The target was large ribosomal subunit protein uL29.

Target sequence: MAIIRKRNLLEMSVEELEKKLVELGEEVLREKGTVATHGKPANAGRYREMRRTIARIKTLLSRKAQKK

Starting nanobody (VHH), numbered sequentially along the chain rather than by an antibody scheme: QVQLQESGGGLVQAGGSLRLSCAASGRTSSIHKSGWFRKAPGKEREFVAAINYEIDFIYYADSVKGRFAFSRDNAKNTVYLQMNSLKPEDTAVYYCVALVSSEGNPFYAEDYDYWGQGTQVTVSS

In silico complex, binder last:
């Protein structure tokens, strides 16, 4: 899975952001298992970027308008 | 298949606090989102707060941010709404809601599959 650029995140709907969080959370969970067993992630750069993307998505979700 | 039972409503003076509870029973493992809506006389149903369990994320209406706190007790299949700094404008029937579809929007009343009977909250000035 490619990490979504900041611009693309800003355009995503609530439903799309929720789905992205599920996908990223599953991948982070797999990497946490690798850290627990091997002391480090399989790809440290990607692991760090996924965690940062999760935080950004949560910030965006907190700001979404409650319309309709 | 899912039953929701609210409690904790009542009469309170402005500035006061109430804690609402909603116990879920039945096929509770199918619930993807739980939340609260409210309906005041002459107004449409208004979103208050909700949780998406899959991502562990809580949404709040702008009108209640900083005053209301959503929480849960998964062991009891119960969610709570702690309402602080209550205003007369918060007067409404509060409904517990549950959504079993992963595709539902937390802000849309029509997306929620199950509704409790409602509990009255009245805030006097």
């Amino acid at each position: 899975m490619a990490i979504i650029r900041k611009r693309n995140l800003l355009e995503m709907s609530v439903e799309e952001l929720e789905k992205k969080l599920v996908e990223l959370g599953e991948e982070v969970l797999r990497e946490k298992g690798t850290v627990a067993t091997h002391g480090k992630p399989a790809n440290a750069g990607r692991y760090r970027e996924m965690r940062r993307t999760i935080a950004r998505i949560k910030t965006l979700l907190s700001r979404k308008a409650q319309k309709k | 298949q899912v039953q929701l039972q609210e409690s904790g409503g009542g009469l309170v003076q402005a500035g006061g606090s109430l804690r609402l509870s909603c116990a879920a029973s039945g096929r509770t493992s199918s619930i993807h989102k739980s939340g609260w809506f409210r309906k005041a006389p002459g107004k449409e149903r208004e979103f208050v707060a909700a949780i998406n369990y899959e991502i562990d994320f809580i949404y709040y209406a702008d009108s209640v941010k900083g005053r209301f706190a959503f929480s849960r007790d998964n062991a009891k299949n119960t969610v709570y709404l702690q309402m602080n700094s209550l205003k007369p404008e918060d007067t409404a029937v509060y409904y517990c809601v549950a959504l079993v579809s992963s595709e539902g929007n937390p802000f849309y009343a029509e997306d929620y599959d199950y509704w409790g009977q409602g509990t009255q909250v009245t805030v006097s000035s």

All structures and effects described here came from computation, and none was measured in an experiment.

## Round 1: Y59N and F107Q

The substitutions Y59N and F107Q together came out far behind the parent, the starting design, in the prediction. In the parent, Y59 of CDR2 hydrogen-bonded to the target's E18 and lay against its L61, while F107 of CDR3 touched the target's V14. The variant could not be placed reliably on the target. Two aromatic rings had given way to smaller polar amides, probably at the cost of hydrophobic contact, but their separate effects could not be distinguished.

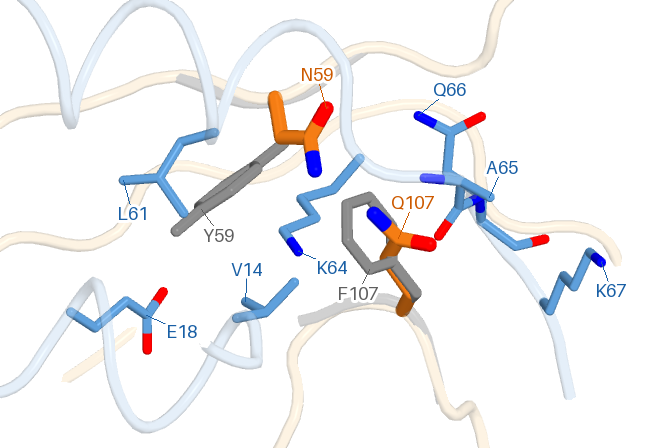
Y59N and F107Q overlaid on the parent's pose near target V14, E18 and L61, with old side chains in gray, new ones in orange and target residues in blue. Dashes in these pictures mark polar contacts in a single prediction; the text goes by what most predictions agree on, which may be fewer bonds.

## Round 2: Y59K

With Y59K alone, computed binding went down sharply, and no dependable pose emerged. Lysine might seem a natural partner for the target's acidic E18, but the binder's K33 already formed a salt bridge there. Tyrosine offered both a hydroxyl for E18 and a flat ring for the target's L61, a pairing that a flexible, charged chain presumably could not reproduce.

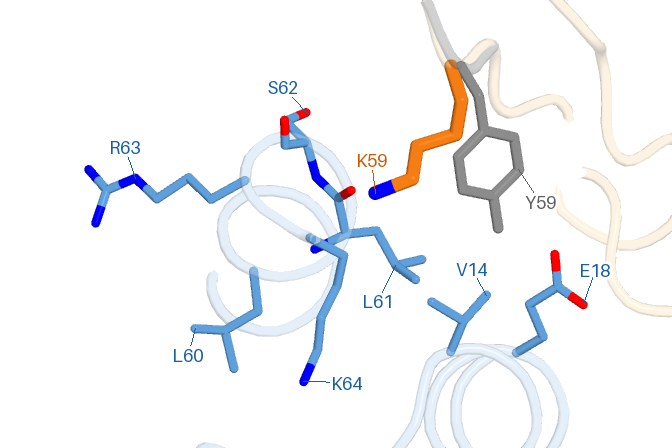
Y59K superimposed on the parent's pose, with target E18 and L61 among the residues drawn.

## Round 3: F57Y

The predicted effect of F57Y was strongly negative. The parent's F57, in CDR2, rested against K58, L61 and S62 on a target helix, whereas the tyrosine variant had no well-defined position. Since only a hydroxyl had been added, the site may have lacked either room or a hydrogen-bond partner for it.

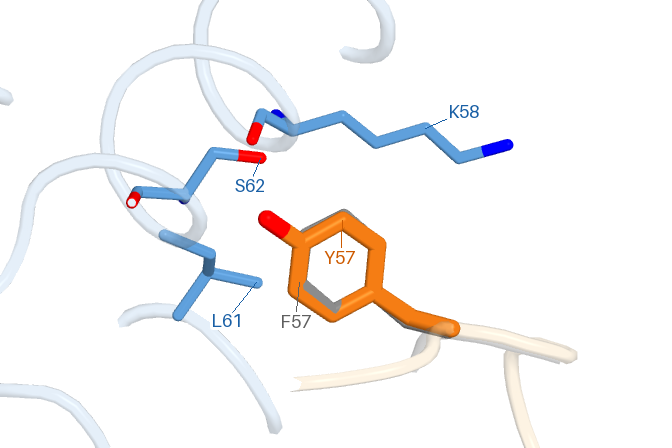
F57Y laid onto the parent's pose beside target K58, L61 and S62.

## Round 4: N105K and F107M

A variant with N105K and F107M, both in CDR3, ranked worse than the parent. N105 had touched and hydrogen-bonded to the target's E15, and F107 had met the neighbouring V14. In principle lysine could pair with the glutamate and methionine could preserve the nonpolar contact, but the modelled complex was too uncertain to show either. Which substitution was responsible remained open.

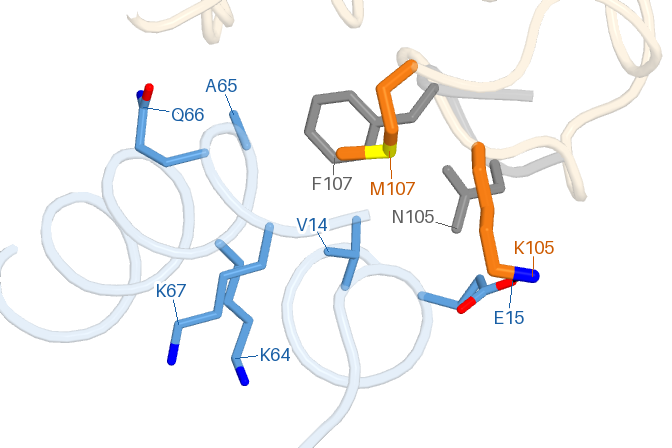
N105K and F107M shown with target V14, E15 and K64 to K67.

## Round 5: F57S and Y59R

Combining F57S with Y59R put the design far behind in the prediction, without a reliable pose. Both rings that had covered the target's L61 were gone. Serine was probably too small to span the target's K58, L61 and S62, and arginine, although able to pair with an acid such as the target's E18, would be a poor copy of the tyrosine ring.

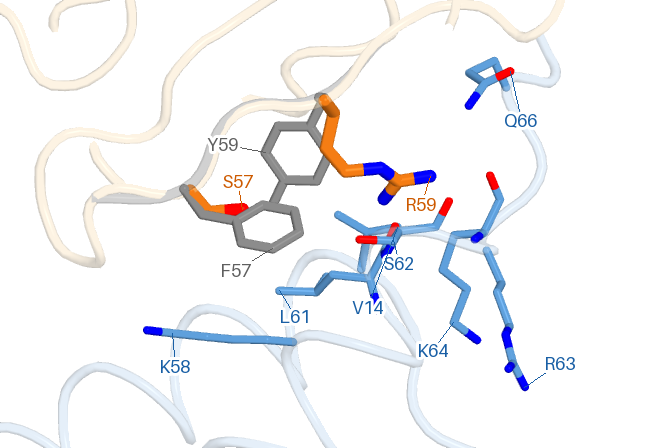
F57S and Y59R overlaid on the parent's pose near target K58, L61 and S62.

## Round 6: N105F

N105F ranked much worse, and the binder's placement became uncertain. The small amide that had hydrogen-bonded to the target's E15 was replaced by a bulky ring unable to do so. Lost polar contact, crowding or a changed CDR3 conformation could each have contributed.

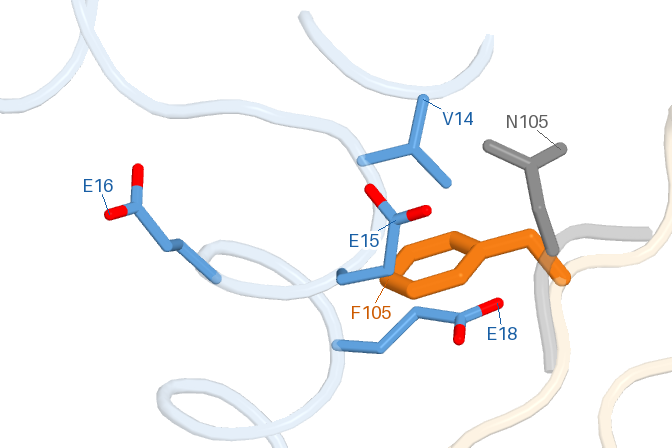
N105F superimposed on the parent's pose next to target V14, E15, E16 and E18.

## Round 7: N52H

Computed binding was essentially unchanged by N52H. In CDR2, N52 had hydrogen-bonded to the target's E18, and histidine stayed against that residue without forming the bond. The binder's I55 also lost its contact with E18, and the binder's E54 came close to the like-charged E26 of the target. The hydrogen bond thus appeared dispensable when another contact took its place. With no gain, the parent was retained.

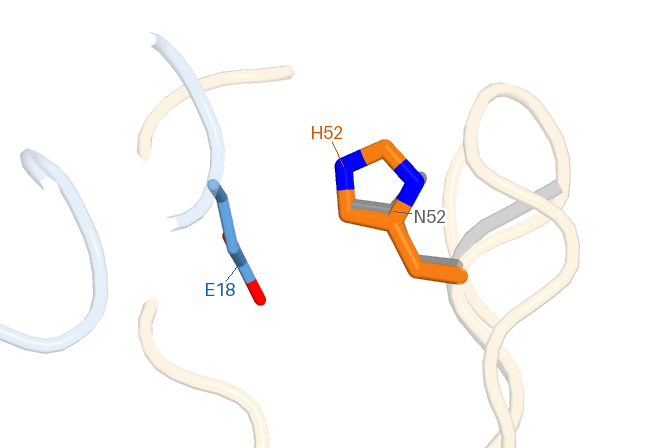
N52H beside the target's E18.

## Round 8: F57L and Y59K

For F57L with Y59K, the predicted effect was heavily negative, and no trustworthy pose was found. Leucine kept position 57 hydrophobic but offered less surface to the target's K58, L61 and S62. However, Y59K alone had already caused a large decline, presumably through the loss of tyrosine's contacts with the target's E18 and L61, so this round said little about leucine itself.

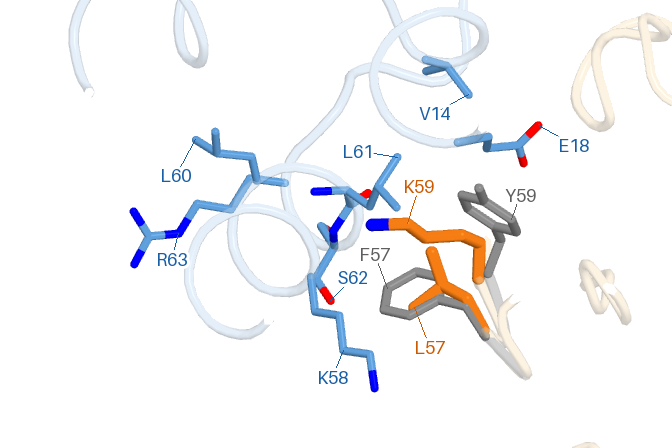
F57L and Y59K laid onto the parent's pose, with target E18, K58, L61 and S62 in view.

## Round 9: N52D and E103D

Computed binding went down steeply with N52D and E103D, and the complex was left poorly defined. N52D set a negative charge where a neutral amide had hydrogen-bonded to the target's E18, which would be expected to cause repulsion. E103D, in CDR3, shortened the side chain that had formed a salt bridge with the target's K19. Either change, or both, could account for the result.

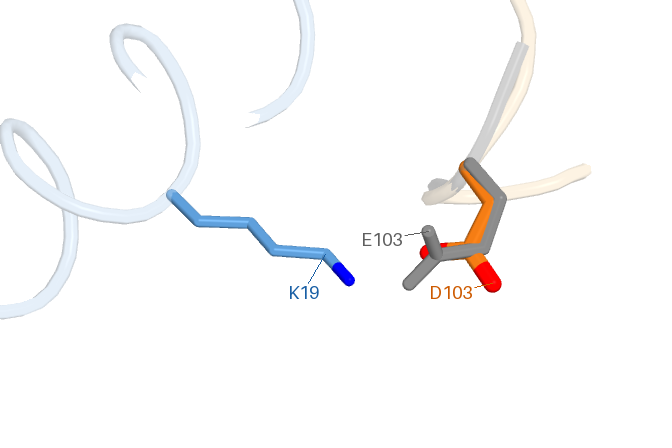
E103D overlaid on the parent's pose opposite target K19.

## Round 10: Y108F

Y108F came out behind the parent in the prediction. In CDR3, Y108 had leaned on K68, the last residue of the target sequence, while the variant's pose was too doubtful for contacts to be assigned. The ring was preserved and the missing hydroxyl had shown no hydrogen bond to the target, so the contacts did not explain the decline.

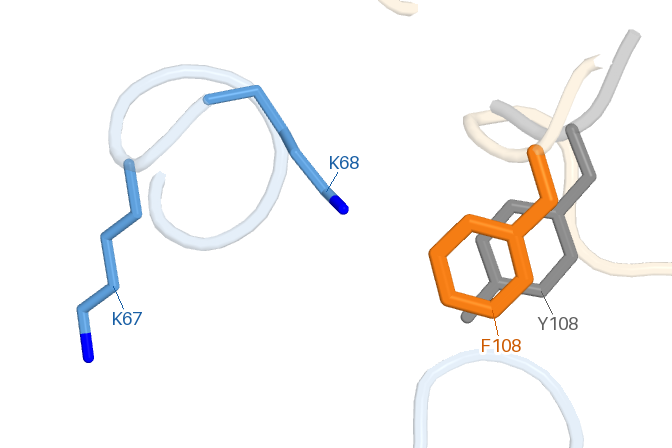
Y108F with target K67 and K68.

## Round 11: N105H and P106L

The pair N105H and P106L ranked far worse and gave no dependable pose. In the parent, N105 hydrogen-bonded to the target's E15 and P106 sat against the target's V14. Proline restricts the backbone, so its replacement may have loosened CDR3 even though leucine is also nonpolar. That effect could not be separated from the larger side chain at position 105.

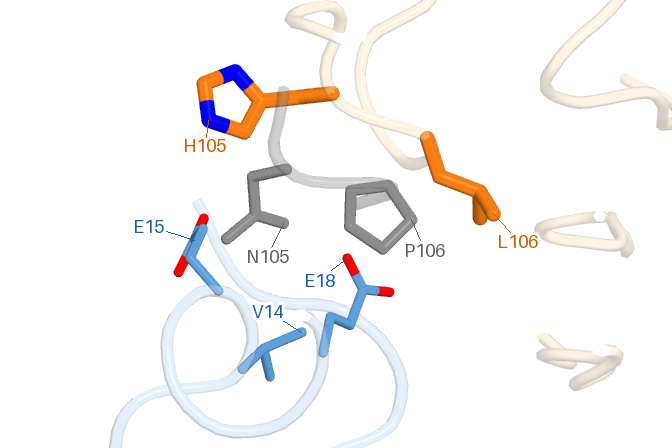
N105H and P106L near target V14, E15 and E18.

## Round 12: E54Q and Y108R

E54Q with Y108R came out ahead in the prediction, and this variant became the new parent. In CDR2, Q54 touched the target's V22 just as E54 had, whereas R108 gave up the tyrosine's contact with the target's K68 and found no lasting partner. Removing a negative charge beside a hydrophobic residue, on a helix that also bears E18 and E26, may have helped. Neither substitution was tested alone, however, so the gain belonged to the pair.

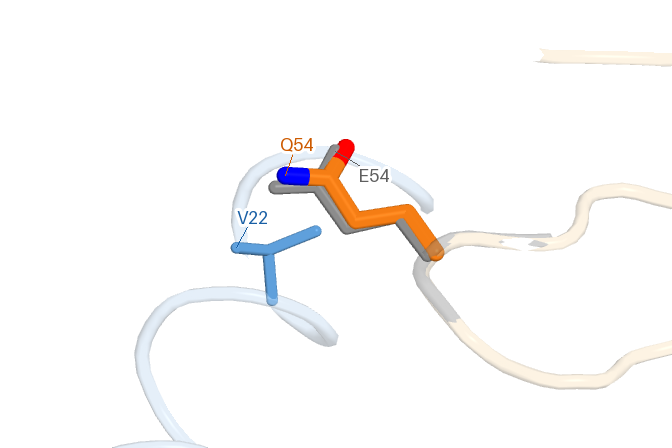
E54Q against the target's V22.

## Round 13: F107L

On the new parent, F107L made computed binding go up markedly, and it too was carried forward. F107 had by then been touching the target's V14, K64 and A65, and leucine kept only the latter two. New contacts appeared elsewhere: the binder's Y59 reached the target's A65, and the framework residues F47 and K65 met the target's K68 and Q66, respectively. A smaller but still hydrophobic side chain may have let the nanobody settle closer to the target's C-terminal end.

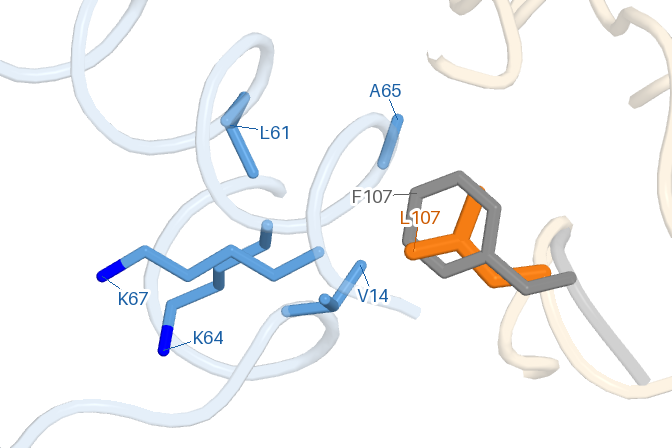
F107L among target V14, L61, K64, A65 and K67.

## Round 14: I55E

I55E had a large negative predicted effect relative to the parent from round 13. In CDR2, I55 had nestled against the target's E18, L21 and V22, but the glutamate variant could not be positioned with confidence. A carboxylate probably suited neither the two hydrophobic residues nor the negative charge of E18.

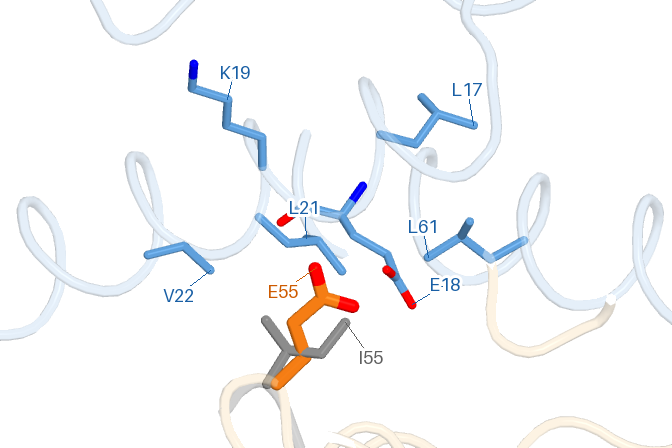
I55E superimposed on the parent's pose near target E18, L21 and V22.

## Round 15: N52R and L107I

With N52R and L107I, the design fell far behind in the prediction and lacked a reliable pose. The parent's N52 touched and hydrogen-bonded to the target's E18, and the much longer arginine may have crowded that site despite its complementary charge. Isoleucine branches closer to the backbone than leucine and might have fitted less well against the target's K64 and A65. The two effects were not resolved.

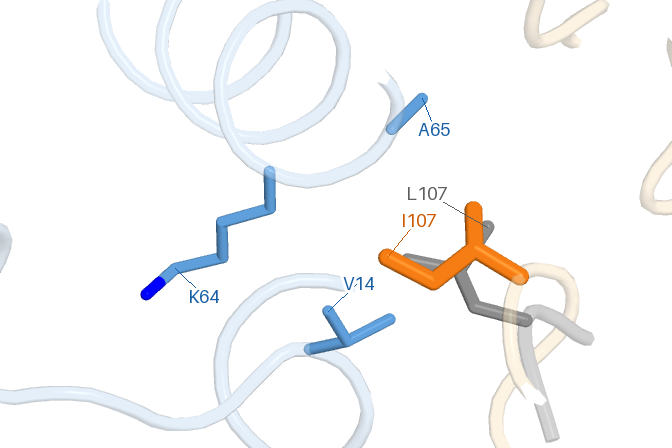
L107I with target V14, K64 and A65.

## Round 16: K33E

K33E ranked far worse than the parent, again with no clear placement on the target. K33, in CDR1, had formed a salt bridge with the target's E18. Reversing its charge removed that attraction and probably set two carboxylates against each other.

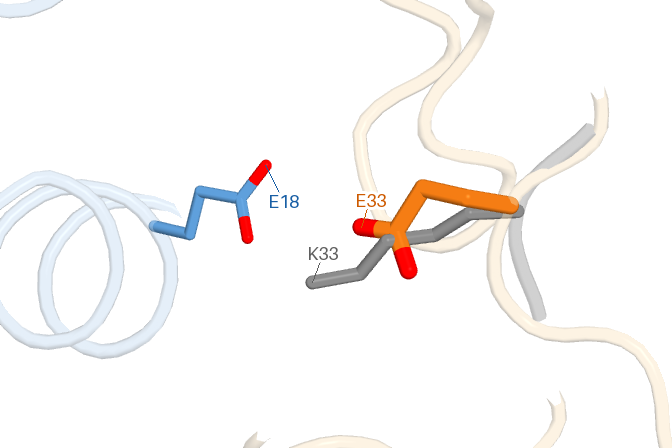
K33E laid onto the parent's pose facing target E18.

## The resulting design and the target's preferences

The best design overall was that of round 13, carrying E54Q, F107L and Y108R. It ranked far better than the starting nanobody, although its predicted interface was only moderately certain.

Final sequence: QVQLQESGGGLVQAGGSLRLSCAASGRTSSIHKSGWFRKAPGKEREFVAAINYQIDFIYYADSVKGRFAFSRDNAKNTVYLQMNSLKPEDTAVYYCVALVSSEGNPLRAEDYDYWGQGTQVTVSS

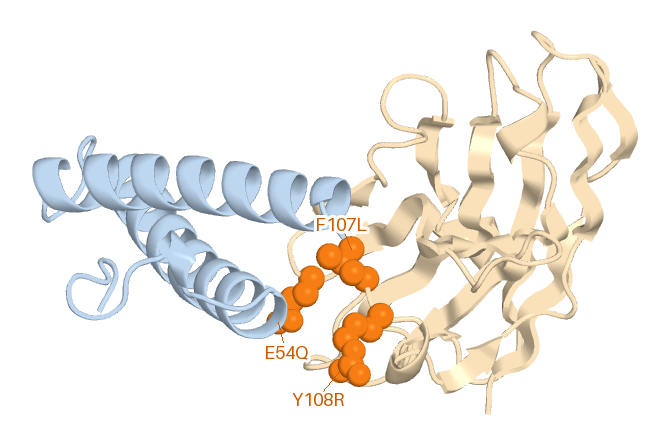
The whole final complex, with the target in pale blue, the binder in pale orange and the side chains that differ from the start as orange spheres.

The predictions favored a binder organized around the target's E18, with a positive K33 to pair with it, Y59 to hydrogen-bond to it, and a compact, uncharged residue at position 52, either asparagine or histidine. Beside this polar centre they favored nonpolar contact: I55 against the target's L21 and V22, and the rings of F57 and Y59 over its L61. Neutral Q54 at the target's V22 was favored in combination with R108, which itself made no stable contact.

In CDR3, the predictions favored keeping N105 and P106 against the target's V14, E15 and E18, and preferred leucine to phenylalanine at position 107, facing the target's K64 and A65. The early hydrogen bond from N105 and salt bridge from E103 were absent from the final model, so neither appeared essential. The binder's framework residues F47, D62 and K65 extended the interface to the target's Q66 and K68, while its D111 remained close to the like-charged E15 of the target, a possible weakness that went untested.

The changes to avoid, according to the predictions, were acidic side chains near the target's E18, as at binder positions 33 and 55, an added hydroxyl on F57, lysine in place of Y59, and a bulky ring at position 105. No variant that placed a new positive charge at position 52, 59 or 105 came out ahead, which suggested that complementary charge was of little use on this target without a matching shape.